Client: This site on large ribosomal subunit protein bL21 from Sulfurovum sp. mixes greasy side chains, charged groups and exposed backbone, mostly on strands. How does a helical minibinder cover the grease while satisfying the polar groups?

The target is: MYAIIKASGQQFKVQEGDIICFDNMGLEPKSAVEFKEVLAVDNGELTVGTPFVEGAVVKGEVINEGRDKKVIIYKKRRRKDSKLKRGFRRDFTRVRITKIA

The starting binder is: SPEEMDRFERRAQRELDYLIAEFIRIVRDAKAGRPSVRAFYRLLRKFERFMRVVKRRGSDRHYDAAEFMFEALERQLRKALAQ

The predicted pose of the binder on its target:
């Protein structure tokens, strides 16, 4: 059994137990998440939504969040306002898929 | 290099996202009475090419996902041909 979901403008094939990295959601570990934009579900017969499968939901649990490593920032020193030293990297949220219903 | 692998995997994820969107579109059309055998075979070839690329670069998770979708697509093609 698997589902295809839309999250952050991307499509993901997911099965229960999968660990998927999504664009950052700003959630704490063990937070529950739901994906209601379910494009398809296959439980032996593939059901495709128009655009979403009615009543379908994919549930997950946040494992952690991470950030892409930044190797060199010498030329990226801040200028003008110079008040922060935050990174410029994209963040992600790692989620374990717990249920496809 | 870990940085190079990370950039490759991001690019691979975007390509897989596109292939999956195409899968949905083709199957939706087929279920609405507009199957395209040509579109099925073209997408199968795209998945095969993608699998070769990600296997060469060592991205097992993208390979496994693509192989799964390739087999799912084959099942849908067989259904369309059996009509």
């Amino acid at each position: 059994m698997y589902a295809i979901i839309k999250a952050s403008g991307q499509q993901f094939k997911v099965q229960e137990g999968d660990i998927i990295c999504f664009d950052n959601m700003g959630l704490e570990p063990k937070s529950a998440v739901e994906f209601k934009e379910v494009l398809a579900v296959d439980n032996g017969e593939l059901t495709v939504g128009t655009p979403f499968v009615e009543g379908a939901v994919v549930k997950g649990e946040v494992i952690n969040e991470g950030r892409d490593k930044k190797v060199i920032i010498y030329k990226k020193r801040r200028r003008k306002d110079s008040k922060l030293k935050r990174g410029f990297r994209r963040d992600f949220t790692r989620v374990r898929i717990t249920k496809i219903a | 290099s870990p940085e190079e692998m990370d950039r490759f995997e991001r690019r691979a994820q975007r390509e897989l996202d596109y292939l999956i969107a195409e899968f949905i579109r083709i199957v939706r059309d087929a279920k609405a009475g507009r199957p395209s055998v040509r579109a099925f075979y073209r997408l199968l070839r795209k998945f095969e090419r993608f699998m070769r690329v990600v296997k060469r670069r060592g991205s097992d998770r993208h390979y496994d996902a693509a192989e799964f979708m390739f087999e799912a697509l084959e099942r849908q093609l067989r259904k369309a041909l059996a009509q």

Consultant: It starts with helices 1 and 3 against the site, and we can compare mutants from there. All the structures and binding changes are computed predictions, with nothing measured at the bench.

Client: What does I24Q/K31Q do, in helix 1?

Consultant: The modelled interface improves greatly, making this the current lead. The pose shifts, and residue 24 trades packing on target I4 for contact with V48 and P51, plus hydrogen bonds to the L39 and P51 backbone, which isoleucine's side chain cannot make. Residue 31 loses its salt bridge to target E45 but still bonds to the L46 backbone. This pair alone cannot divide the credit.

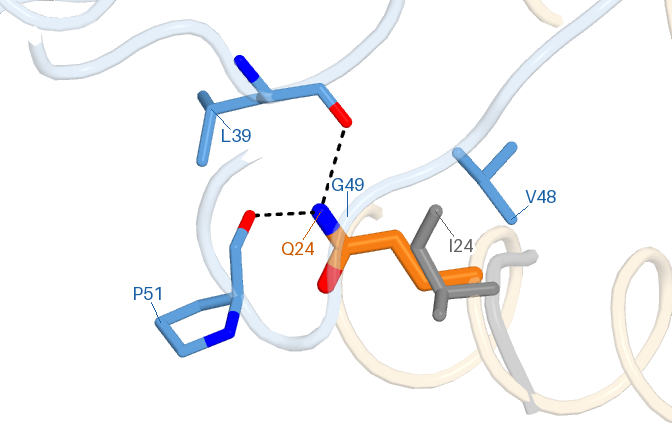
I24Q beside target L39, V48, G49 and P51, with the old binder overlaid on the new pose, the old side chain gray, the new orange and the target blue. Only one of the repeated predictions is pictured each time, with dashes for its possible hydrogen bonds; the text goes by what most predictions agree on, which may be fewer bonds.

Client: And R28N/Q31I?

Consultant: That mutant is far less likely to bind, by the model. In the lead, binder R28 rests on target T50 and binder Q31 bonds to target L46's backbone. Isoleucine cannot supply that bond, but the mutant has no reliable placement, and either replacement could be responsible.

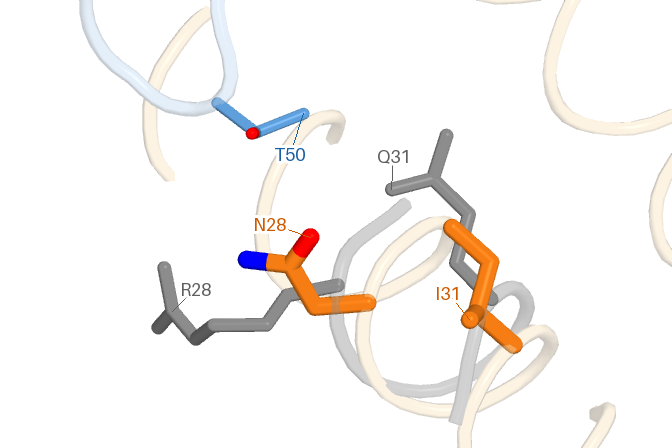
R28N/Q31I with target T50, the old binder overlaid on the new pose.

Client: What about V27L?

Consultant: The modelled interface deteriorates sharply. Valine sits against target L46 and V48, whereas leucine meets V48 and T50 in a shifted pose, and binder Q13 loses its backbone bond to target Q11. The longer side chain probably fits this hydrophobic patch poorly.

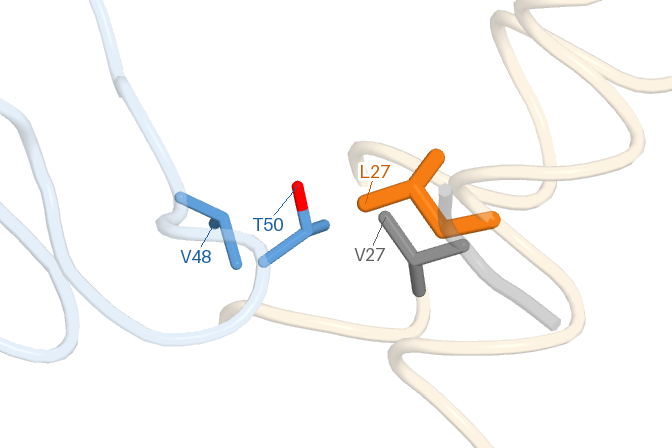
V27L with target V48 and T50, the old binder overlaid on the new pose.

Client: How does P2D/A65Q fare?

Consultant: Binding becomes much less likely, by the model. In the lead, binder P2 lies against target F88, and binder A65, in helix 3, just grazes target I4 and K13. The mutant's pose is too uncertain to show new contacts or assign blame.

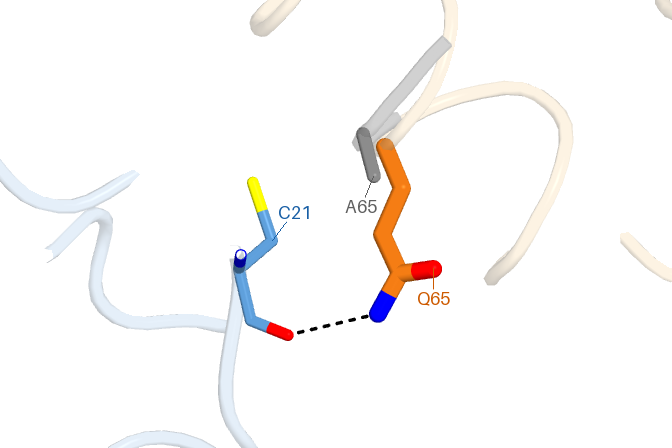
A65Q with target C21, the old binder overlaid on the new pose.

Client: What about A65V alone?

Consultant: The modelled interface improves slightly, and this becomes the current lead. Where alanine hardly reaches, valine nestles against target I4, Q11, F12 and K13. Its two extra methyl groups seem to fill a small gap over the strands.

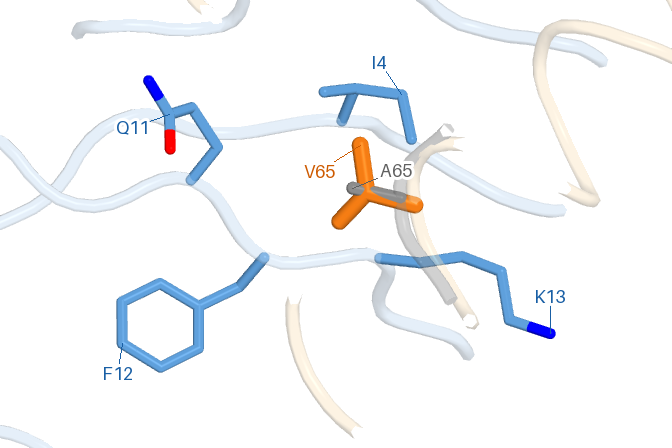
A65V with target I4, Q11, F12 and K13.

Client: And P2E?

Consultant: Predicted binding is about the same, so proline stays. Glutamate lies against target F88 as proline does, suggesting that this contact does not need the ring.

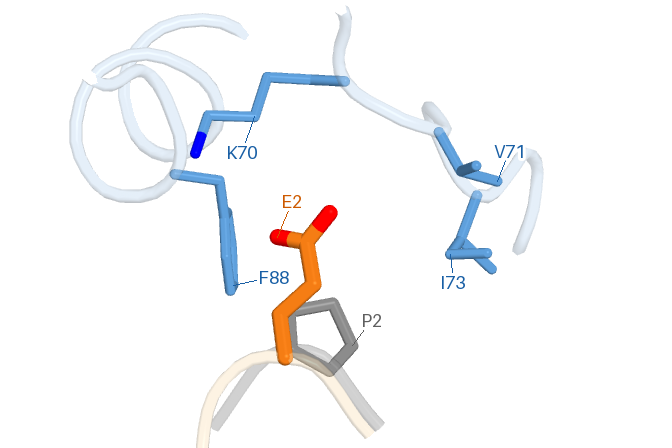
P2E with target K70, V71, I73 and F88.

Client: What happens with R28M?

Consultant: The modelled interface holds steady, and the lead keeps arginine. In this comparison both side chains touch target V48 and T50, so arginine's long carbon stem may matter more than its charge.

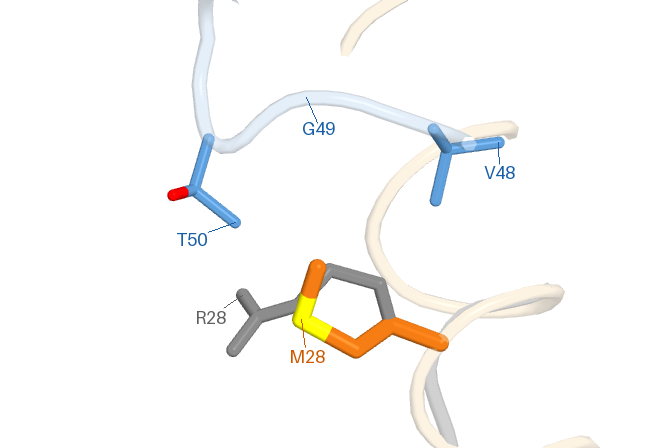
R28M with target V48, G49 and T50.

Client: And R61Q, in helix 3?

Consultant: It is about as likely to bind, by the model, and is not carried forward. Arginine leans on target Q10 and F12 and bonds to the Q11 backbone. Glutamine keeps the F12 contact and that bond while hydrogen bonding to target Q10 and K70, apparently an even exchange.

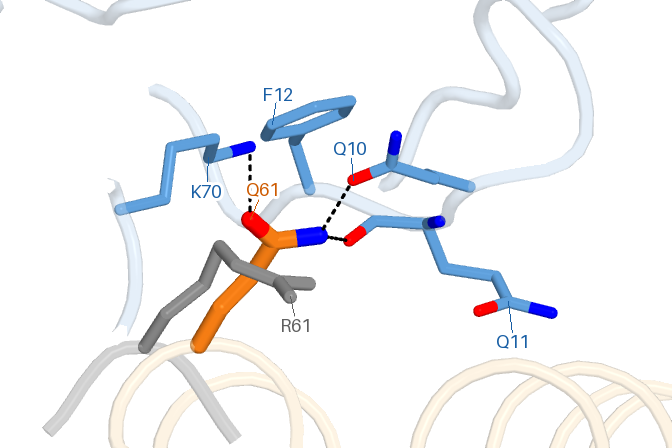
R61Q with target Q10, Q11, F12 and K70.

Client: Back in helix 1, what does I20N do?

Consultant: The modelled interface deteriorates. Isoleucine covers target Q11 and L39, while asparagine adds a hydrogen bond to Q11 but lets go of L39. The polar bond probably cannot repay the lost hydrophobic contact.

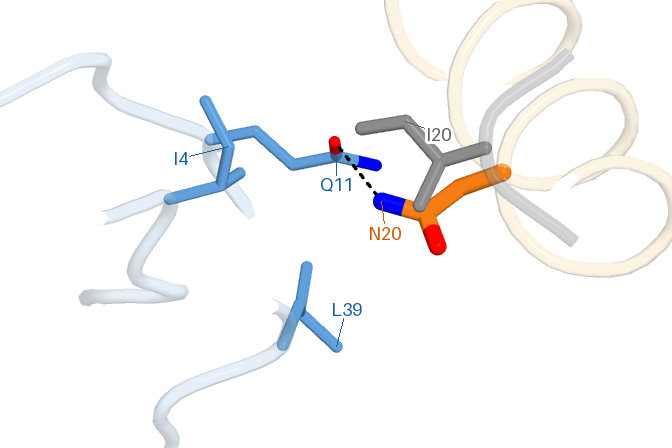
I20N with target I4, Q11 and L39.

Client: What about Q31K, restoring the starting residue?

Consultant: By the model, it is less likely to bind, so glutamine stays. Lysine keeps the bond to target L46's backbone and regains the salt bridge with target E45. The contacts do not explain the decline, though exposed salt bridges often contribute little because water competes for both charges.

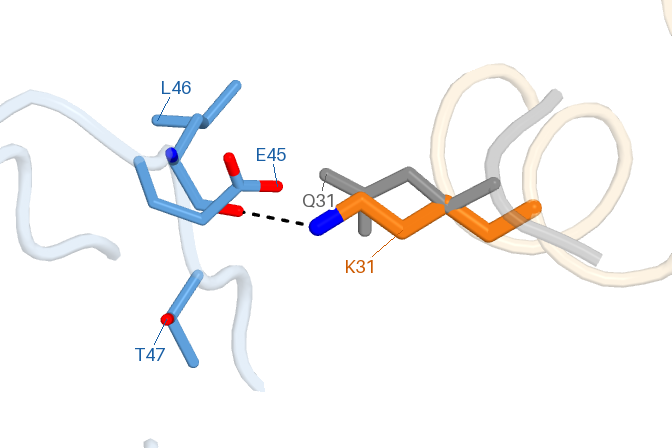
Q31K with target E45, L46 and T47.

Client: And L16N?

Consultant: Here the modelled interface deteriorates. Leucine in helix 1 presses against target Q11, which asparagine scarcely reaches, and binder Q13 loses its backbone bond to that residue. Leucine's nonpolar bulk may help seat this stretch of helix.

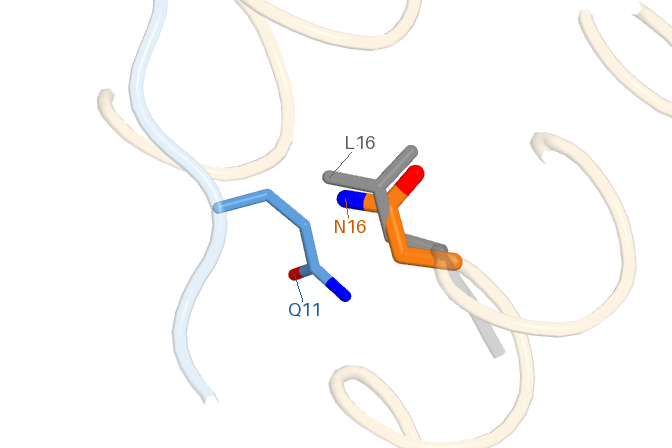
L16N with target Q11.

Client: How does I20W compare?

Consultant: It is far less likely to bind, by the model. Tryptophan keeps target L39 and reaches I4 and A40, but gives up Q11, while binder Q13 loses contacts with target G9, Q10 and Q11. The large ring plausibly disturbs the neighbouring fit.

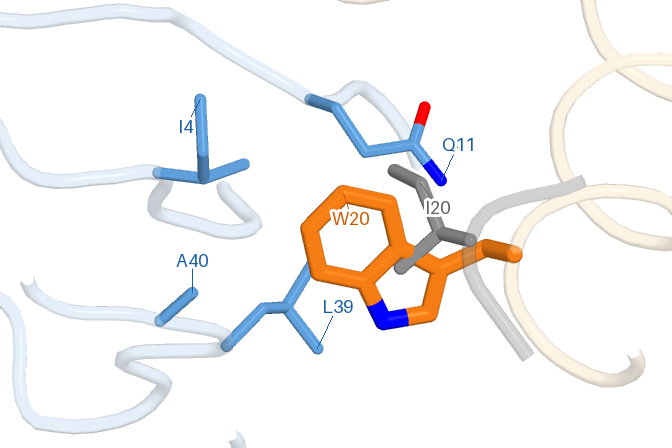
I20W with target I4, Q11, L39 and A40.

Client: What about R61H?

Consultant: The modelled interface deteriorates with histidine. It retains the contact with target F12 and the bond to the Q11 backbone, but misses Q10, which arginine and glutamine both engage. Shorter reach may be the cause, although binder V65 also loses target I4, and binder F68 loses target D42.

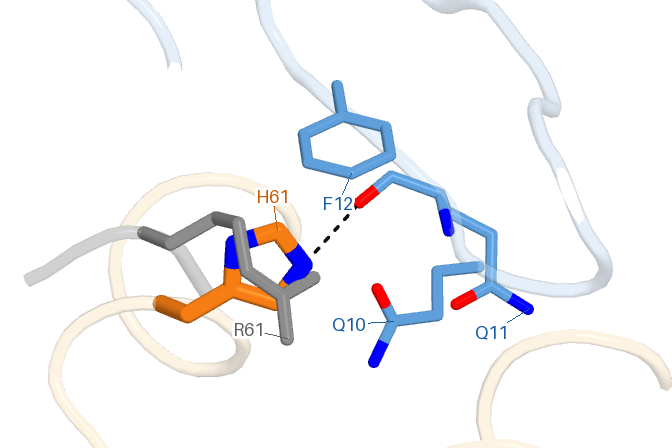
R61H with target Q10, Q11 and F12.

Client: And Q24W?

Consultant: Predicted binding hardly changes, so the lead retains glutamine. Tryptophan loses the bond to target L39's backbone but keeps the one to P51's, and lies against L39, T50 and P51. Its ring NH can donate a hydrogen bond, and its broad face may offset the lost one.

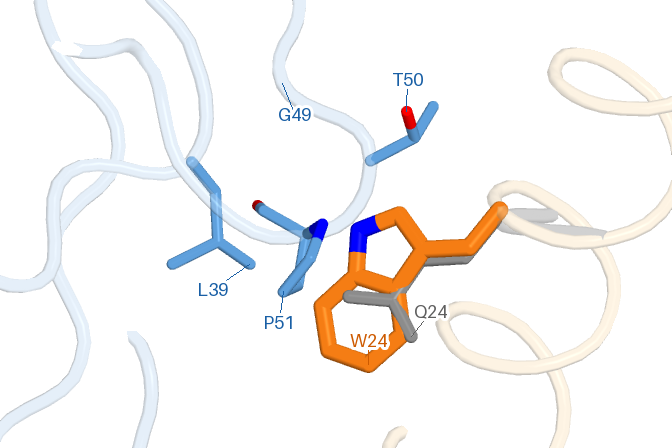
Q24W with target L39, G49, T50 and P51, the old binder overlaid on the new pose.

Client: What does Q13V do, in helix 1?

Consultant: The modelled interface is essentially unchanged, and valine is not adopted. Glutamine's contacts with target G9 and Q10 disappear, including a bond to the G9 backbone, but the binder's backbone bond to target Q11 survives. Elsewhere, binder E9 gains a salt bridge with target R90, which may compensate.

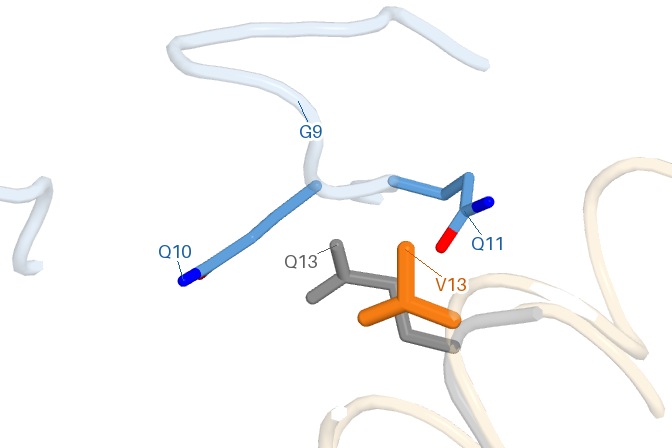
Q13V with target G9, Q10 and Q11.

Client: And Q13N?

Consultant: This mutant is slightly more likely to bind, by the model, and becomes the current lead. Asparagine releases target G9 but keeps the Q10 contact and the backbone bond to Q11. Binder E9 again pairs with target R90, but since that also happens with valine, the bridge alone cannot explain the gain. Having it while retaining target Q10 may be the advantage.

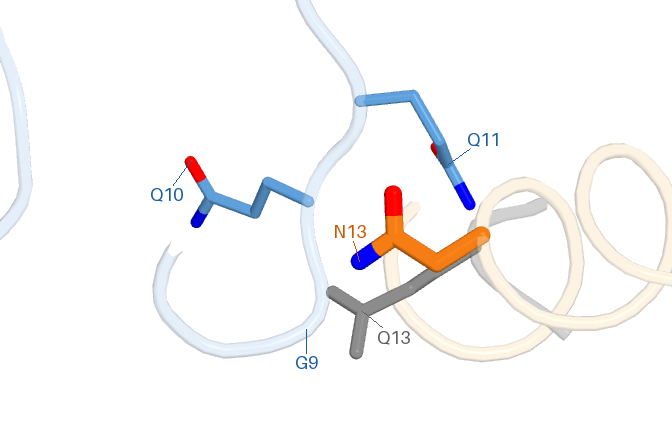
Q13N with target G9, Q10 and Q11.

Client: Which design ranks highest overall?

Consultant: The one carrying Q13N/I24Q/K31Q/A65V. By the model, it is far more likely to bind than the start, and its interface is confidently predicted.

Its sequence is: SPEEMDRFERRANRELDYLIAEFQRIVRDAQAGRPSVRAFYRLLRKFERFMRVVKRRGSDRHYDVAEFMFEALERQLRKALAQ

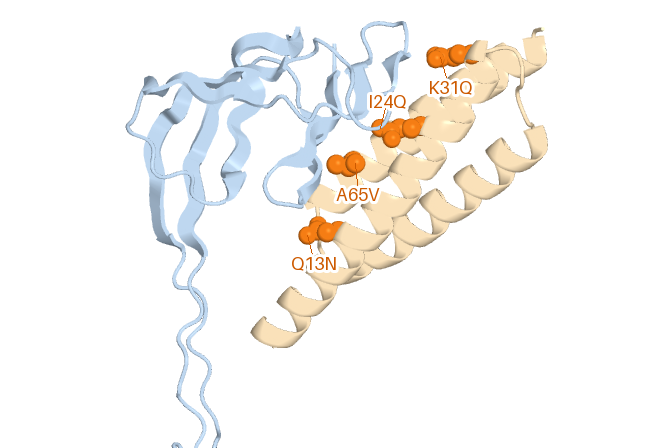
The whole final complex, with the target pale blue, the binder pale orange and side chains that differ from the start as orange spheres.

Client: So what does this target want from a binder?

Consultant: The predictions favor closely fitted nonpolar side chains at the centre: binder L16 on target Q11, binder I20 on target Q11 and L39, binder V27 on target L46 and V48, and binder V65 over target I4 and Q11 to K13. Binder D17, F23 and F68 also make contacts, but no mutant tests them.

Around that centre, they favor hydrogen bond donors facing the target's backbone: glutamine or tryptophan at binder position 24, glutamine at 31, and arginine or glutamine at 61. Asparagine has a slight edge at 13, while 2 tolerates glutamate and 28 tolerates methionine.

They argue against asparagine at 16 or 20, tryptophan at 20, leucine at 27, histidine at 61, and lysine at 31 despite its salt bridge. R28N/Q31I and P2D/A65Q are disfavored as pairs.